The target was the TIR-like domain-containing Thoeris protein ThsB from bacteria, with this sequence: MGAHLASLLDDLGGDMAKTRMFISFDYDHDDALKTLLVGQAKNPDSPFELADWSIKEHIDGDWKAKARTRIRAVDVVCVICGGQTDTAAGVSAELEIAKEEGKPHFLLNGYSGKEGKKPKAATAVDKVYEWTWENLKQLVGGAR

The starting antibody Fv, numbered sequentially along its heavy and light chains, was: VH: QITLKESGPTLVKPTQTLTLTCTVSGFSLTSYRVHWIRQPPGKALEWLGVIYDDGDTDYNAAFMSRLTITKDNSKNQVVLTMNNMDPVDTATYYCARLDNDISSFDYWGQGTLVTVSS VL: DIQMTQSPSSLSASVGDRVTITCKASQDIMTGLAWYQQKPGKAPKLLIYDTSSRFTGVPDRFSGSGYGTDFTFTISSLQPEDIATYFCQQAVPDTRTFGQGTKLEIK

A model of the two together, with the target as the first chain:
């Protein structure tokens, strides 16, 4: 019964079980990194789907409220750490919002061979993980 | 209508400084970044550099010692300056807009051929 | 820098043929690859971004696939207006590099 039922659920795909992710990234400098993560979500084996991502911040004053609404609607926030993420106010605000809302989150290194910059809202306990498919699957599942 | 157009000299002598202007229309330089790319005759395209919407720049390491990109947002102009031109720098020079959502060059200028010879 | 190597460097095909061009990256670029068409004396035109997504207005006979280091561009049924040079471009961070191109002719 159980093994057969699990096989049937696998055959129906993971659409109902996929973790909904928000991608926080430096919109102006790290667009290519965001696009790579979008490409990984298209993998049939992906345990996650992309629900939303960072928008270009505006001075009109409501962009943080929009970001909070979007972050509330997802299961996990992935922060991409690129070369200028430490000065990306939008990324820092999104991570801060995730922490305030109690939203699971993790930081992903955008570089091979060196560590990308943490956003200002990150603390010493916010580890930057190497961007591998295996790590990404474990992080989405809640491993820290 | 989104357009980009390169303008400047078509002939420069070796050692001179090249200045090219990209004039844009249909979008704001405060919202989009512009790249410079060149194509030597019969050869592959070479990325030169970018000026971001906030005014930051990045350059190809092979050219960074003699390359400067600036802009004037109010005039819709992006300016490429390249010092110490050499005959191997003969190429068609393009400016192109990058669409951040697709991380690809969606609109290009027509290009301008710059010949470097004495 | 990430080197992009295309195959073949040139090819000749008949109208209606399926044409396949490959691009190989020297390092893993996941899906970060675009394909451009360039006709003589003209600026490049974007066809495919993020490996397989067609840009606006691009006919559905153009497609792309791949992951990691090996990528394929396909024209399902070659048309006379498809005579051009086609090249790939890696779209990962830092330096954006281009393949050397594939010249496509109608025989």
């Amino acid at each position: 019964m159980g093994a057969h039922l699990a096989s049937l659920l696998d055959d129906l795909g993971g659409d109902m079980a996929k973790t909904r992710m928000f991608i926080s990234f430096d919109y102006d400098h790290d667009d290519a990194l965001k696009t790579l993560l979008v490409g990984q979500a298209k993998n049939p084996d992906s345990p996650f789907e992309l629900a939303d991502w960072s928008i270009k911040e505006h001075i009109d004053g409501d962009w943080k409220a929009k970001a909070r609404t979007r972050i509330r609607a997802v299961d996990v926030v992935c922060v991409i750490c690129g070369g200028q993420t430490d000065t990306a106010a939008g990324v820092s605000a999104e991570l801060e919002i995730a922490k305030e809302e109690g939203k699971p989150h993790f930081l992903l290194n955008g570089y091979s061979g060196k560590e990308g910059k943490k956003p200002k809202a990150a603390t010493a306990v916010d580890k930057v993980y190497e961007w591998t498919w295996e790590n990404l699957k474990q992080l989405v599942g809640g491993a820290r | 209508q989104i357009t980009l157009k390169e303008s400047g000299p078509t002939l420069v002598k070796p050692t001179q400084t090249l200045t090219l202007t990209c004039t844009v229309s249909g979008f704001s330089l405060t919202s989009y970044r512009v790249h410079w790319i060149r194509q030597p005759p019969g050869k592959a395209l070479e990325w030169l550099g970018v000026i971001y919407d906030d005014g930051d720049t990045d350059y190809n390491a092979a050219f960074m010692s003699r390359l400067t990109i600036t802009k004037d947002n109010s005039k819709n102009q992006v300016v490429l300056t390249m010092n110490n031109m050499d005959p191997v720098d003969t190429a068609t020079y393009y400016c192109a807009r990058l669409d951040n959502d697709i991380s690809s060059f969606d609109y290009w200028g027509q290009g301008t051929l710059v010949t470097v010879s004495s | 820098d990430i080197q992009m190597t295309q195959s073949p460097s040139s090819l000749s095909a008949s109208v209606g043929d399926r044409v396949t061009i490959t691009c190989k990256a020297s390092q893993d670029i996941m899906t970060g690859l675009a394909w451009y068409q360039q006709k003589p004396g003209k600026a490049p035109k974007l066809l495919i971004y993020d490996t397989s997504s067609r840009f606006t207005g691009v006919p559905d006979r153009f497609s792309g696939s791949g992951y990691g280091t090996d990528f394929t561009f396909t024209i399902s049924s070659l048309q006379p207006e498809d005579i051009a040079t086609y090249f790939c471009q890696q779209a990962v961070p830092d330096t954006r590099t281009f393949g050397q191109g594939t010249k496509l002719e109608i025989k």

All structures were computed, and every change in binding was a prediction rather than a measurement.

Round 1 combined heavy Y52M and N100E, and the predicted effect was strongly negative. Heavy Tyr52 had rested against target Asp28 and His29, while heavy Asn100 had hydrogen-bonded to the backbone of target Tyr27 and touched target Asp31. The variant could not be placed reliably. Glutamate may have been repelled by the nearby aspartates, but its effect could not be separated from the loss of the aromatic ring.

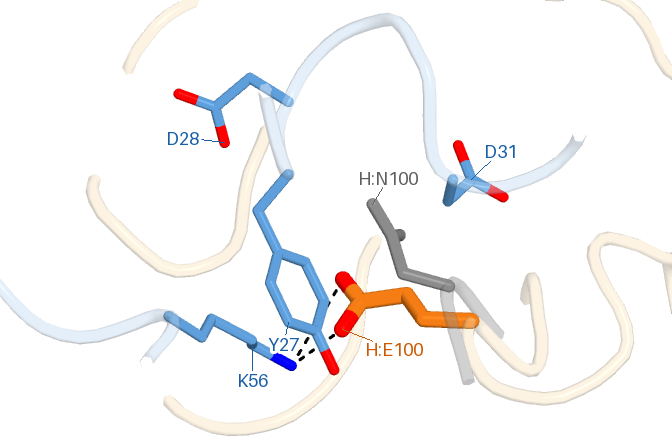
Heavy N100E is shown with the old side chain in gray, the new one in orange, and target Tyr27, Asp28, Asp31 and Lys56 in blue. Throughout, dashed lines are the polar contacts of just the one model drawn; only those that persist from model to model count as bonds in the text.

In round 2, light M30Y, also made on the starting design, was predicted to improve binding greatly. Methionine had lain against target Leu36, Gln40 and Trp131. Tyrosine gave up Trp131 but covered Leu36, Gly39 and Gln40, adding a hydrogen bond to Gln40. Its flat ring probably suited the helix surface left open by glycine. Light Tyr67, in the framework, also gained contacts with target Gly39 and Lys42. This variant became the template.

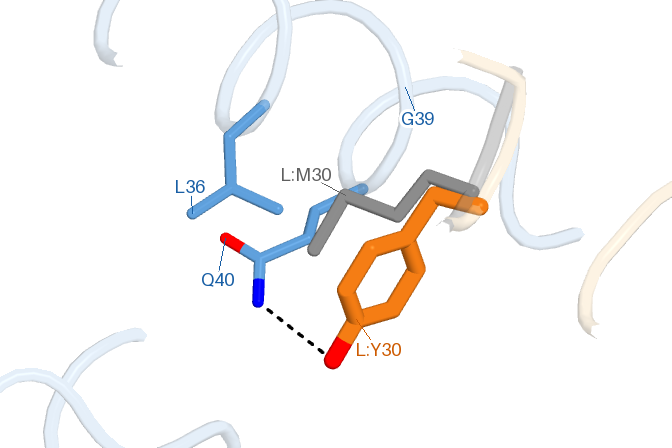
Light M30Y appears beside target Leu36, Gly39 and Gln40, with the old binder laid onto the new pose.

Round 3 paired heavy D101F with light D50W and was predicted to impair binding severely. The template's heavy Asp101 had hydrogen-bonded to target Tyr27, and its light Asp50 had formed a salt bridge with target Lys42. With bulky aromatics replacing both acids, no dependable pose emerged. Lost polar bonds or crowding at either site could have been responsible.

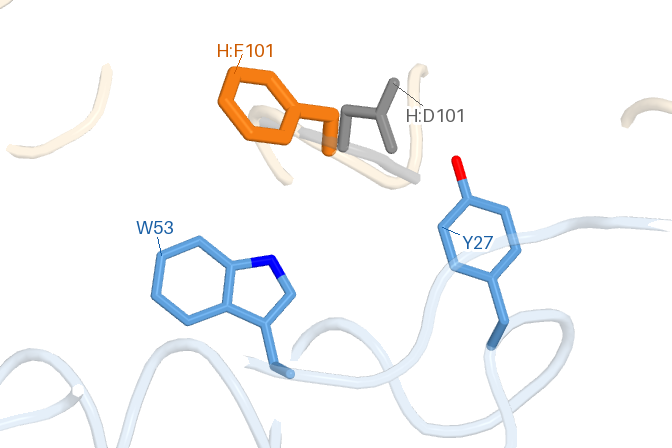
Heavy D101F is overlaid on the template's pose, near target Tyr27 and Trp53.

Heavy D101E, in round 4, left predicted binding about the same. Glutamate kept the hydrogen bond and packing with target Tyr27 and added a hydrogen bond to target Trp53. The site apparently tolerated a longer acid without profiting from its reach, and the template kept aspartate.

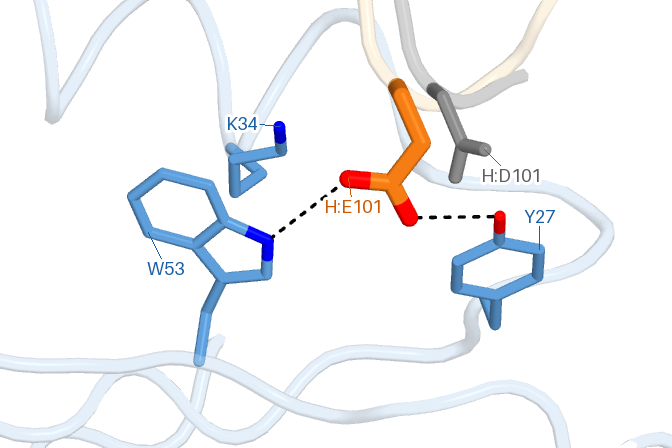
Heavy D101E is shown with target Tyr27, Lys34 and Trp53.

For light R96F in round 5, the predicted effect was negative. Arginine had made a salt bridge from CDR-L3 to target Asp31, whereas phenylalanine found no lasting partner. Heavy Ser103 also stopped packing against that aspartate. A new salt bridge between light Asp94 and target Lys114 evidently did not compensate.

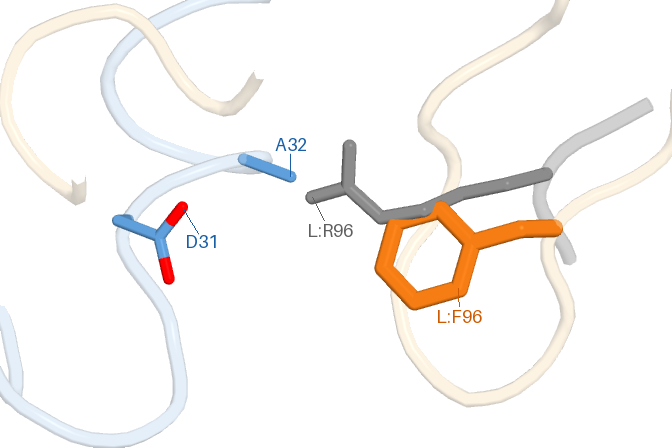
Light R96F is shown with target Asp31 and Ala32.

Round 6 tried light Y30L, which was predicted to impair binding. Leucine still touched target Leu36 and Gln40 but lacked tyrosine's contact with Gly39 and its hydrogen bond to Gln40. Light Tyr67 also came away from target Lys42. Hydrophobicity alone seemed a poor substitute for a broad ring with a polar tip.

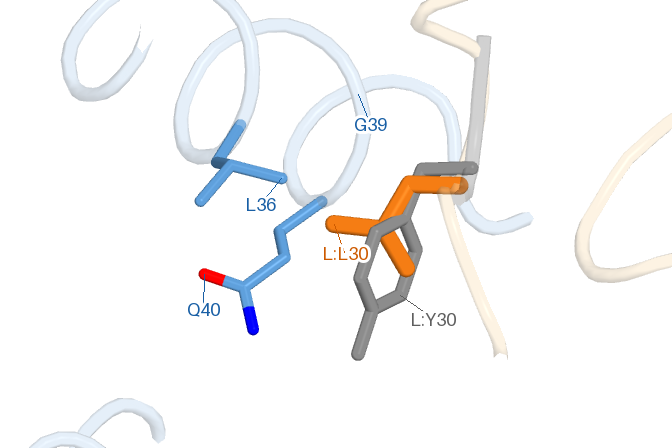
Light Y30L appears with target Leu36, Gly39 and Gln40.

Light A91S and R96N together had a negative predicted effect in round 7. Light residue 91 only grazed target Ala32, whether alanine or serine. At light position 96, the short, neutral asparagine lost the salt bridge to target Asp31. As in round 5, the missing charge was the likely cause, although the serine was not tested alone.

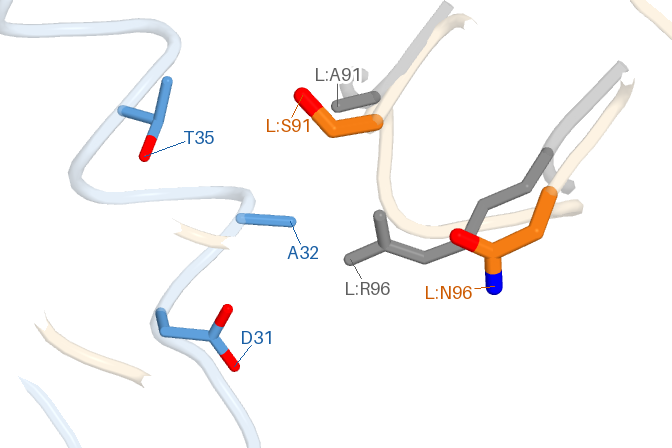
Light A91S and R96N are shown near target Asp31, Ala32 and Thr35.

Round 8 introduced heavy D53Y and S103F, with a strongly negative predicted effect. Heavy Asp53 had sat close to the like-charged target Asp28, and heavy Ser103 had hydrogen-bonded to target Asp31. The variant had no convincing placement. Any relief from repulsion may have been outweighed by forcing a ring into serine's small polar site, but neither mutation was isolated.

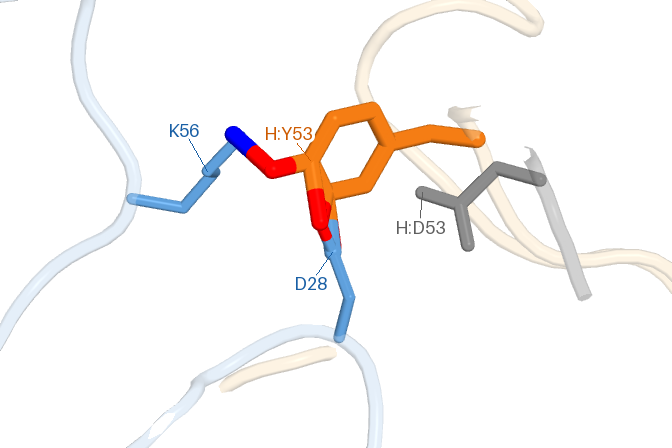
Heavy D53Y is shown with target Asp28 and Lys56.

In round 9, light Y30R was predicted to impair binding sharply. Arginine stayed on target Leu36 but left Gly39 and Gln40, reaching instead to Trp131 and the backbone of Gly110. The antibody shifted, breaking the hydrogen bonds from heavy Asp54 to target His29 and from heavy Asp101 to target Tyr27. Light position 30 thus appeared to influence how both chains were seated.

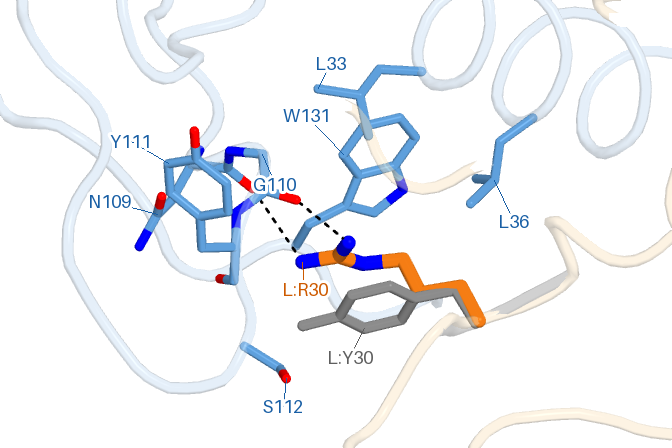
Light Y30R appears near target Leu36, Gly110 and Trp131, with the old binder laid onto the new pose.

The predicted effect of heavy R33F with Y52T, in round 10, was large and negative. Heavy Arg33 had held target Asp31 through a salt bridge and the backbone of Asp28 through a hydrogen bond, while heavy Tyr52 had leaned on target His29. No reliable complex was obtained. Removing a positive charge from this acidic patch was plausibly costly, though the tyrosine's loss, shared with round 1, could also have mattered.

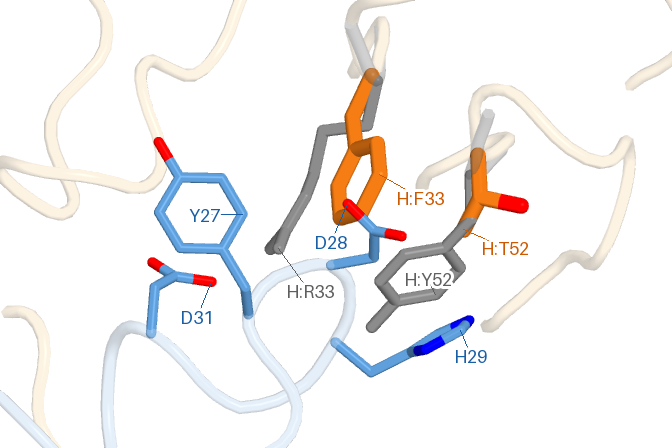
Heavy R33F and Y52T are overlaid on the template's pose, beside target Tyr27, Asp28, His29 and Asp31.

Round 11 combined heavy D53R and N100G and was predicted to improve binding. In CDR-H2, arginine turned a like-charge encounter with target Asp28 into a salt bridge. In CDR-H3, glycine gave up asparagine's hydrogen bonds to the backbone of target Tyr27 and Asp28, bonding through its own backbone to target Lys34. Light Tyr30 lost its hydrogen bond to target Gln40. The charge reversal offered a plausible explanation, but the gain belonged to the pair, and both mutations entered the template.

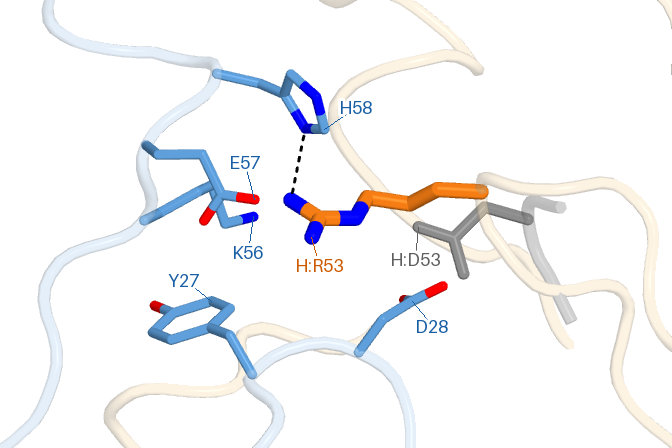
Heavy D53R is shown with target Tyr27, Asp28 and Lys56.

Heavy S31M and S103N followed in round 12, and their predicted effect was strongly negative. Methionine settled against target Ile59, which heavy Ser31 had only brushed. Asparagine at heavy position 103 bonded to target Thr35 in place of Asp31, and heavy Asp101 lost its packing on target Tyr27 and its backbone bond to Lys34. Disturbance of CDR-H3 may have outweighed the added hydrophobic contact.

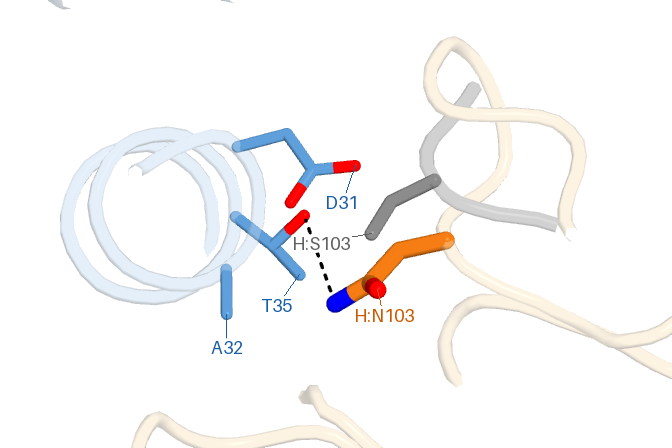
Heavy S103N appears with target Asp31, Ala32 and Thr35.

Round 13 tested light Y30P, predicted to impair binding greatly. Proline kept none of tyrosine's contacts with target Leu36, Gly39 and Gln40. Light Thr31 and Tyr67 also lost their hold on target Gly39, and light Asp50 lost its salt bridge to target Lys42. Proline's short reach and constrained backbone probably loosened the light chain from this helix.

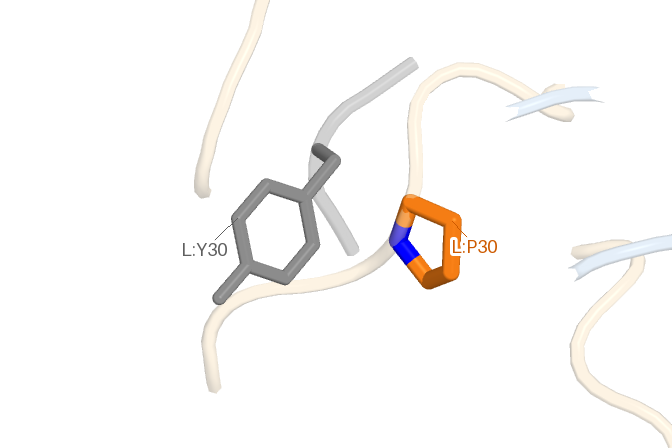
Light Y30P is shown with the old binder laid onto the new pose and no target residue near enough to draw.

In round 14, heavy D101M with S103N had a large negative predicted effect. Methionine lay against target Tyr27, Ile55 and Lys56 but lacked aspartate's hydrogen bonds to Tyr27, Lys34 and Trp53. Asparagine again exchanged serine's bond to target Asp31 for one to Thr35. The parallel with round 12 cast suspicion on S103N, although it was never tried alone.

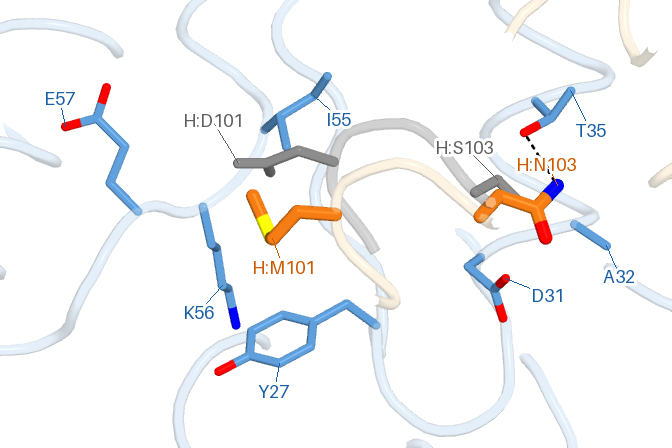
Heavy D101M and S103N are shown with target Tyr27, Asp31, Thr35, Ile55 and Lys56.

Round 15 paired heavy D56I with G100N and was predicted to improve binding. Isoleucine packed against target Gln84, which aspartate had scarcely reached. The restored asparagine regained its bonds to the backbone of target Tyr27 and Asp28. Heavy Asp54 also moved away from target Asp28 and bonded to His29, while light Pro93 met target Tyr111. Either mutation could have contributed, and both were kept.

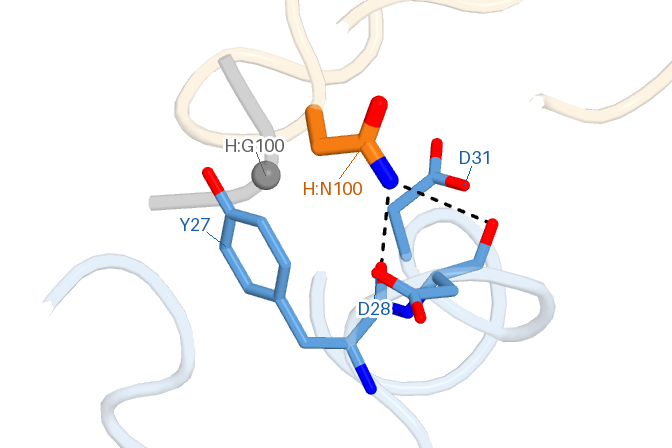
Heavy G100N appears with target Tyr27, Asp28 and Asp31.

The round 15 variant was the best overall, with predicted binding far better than at the start. It carried light M30Y and heavy D53R and D56I: VH: QITLKESGPTLVKPTQTLTLTCTVSGFSLTSYRVHWIRQPPGKALEWLGVIYRDGITDYNAAFMSRLTITKDNSKNQVVLTMNNMDPVDTATYYCARLDNDISSFDYWGQGTLVTVSS VL: DIQMTQSPSSLSASVGDRVTITCKASQDIYTGLAWYQQKPGKAPKLLIYDTSSRFTGVPDRFSGSGYGTDFTFTISSLQPEDIATYFCQQAVPDTRTFGQGTKLEIK

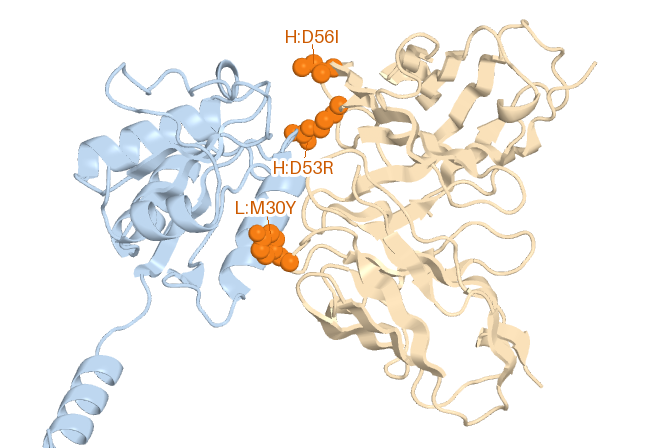
The whole final complex is shown with the target in pale blue, the binder in pale orange, and side chains that differ from the start as orange spheres.

Overall, the predictions favored positive charges and hydrogen-bond donors around target Asp28 and Asp31. Heavy Arg33, heavy Arg53 and light Arg96 supplied the salt bridges, and the small heavy Ser103 bonded to target Asp31. At target Tyr27, they favored an acid at heavy position 101, either aspartate or glutamate. Heavy Asn100 bonded to the adjacent target backbone, although glycine was tolerated there alongside heavy Arg53. Heavy Tyr52 and Asp54 engaged target His29, and heavy Ile56 gave nonpolar packing on target Gln84.

Along the target helix from Leu36 to Lys42, the clearest preference was for tyrosine at light position 30, where methionine, leucine, arginine and proline were all predicted to bind less well. Light Thr31, Asp50, Tyr67 and Pro93 completed that face. The predictions disfavored losing light Arg96. With less certainty, because the mutations came in pairs, they also disfavored enlarging heavy Ser103, placing an acid at heavy position 100, removing the ring of heavy Tyr52, or exchanging heavy Arg33, heavy Asp101 or light Asp50 for hydrophobic bulk.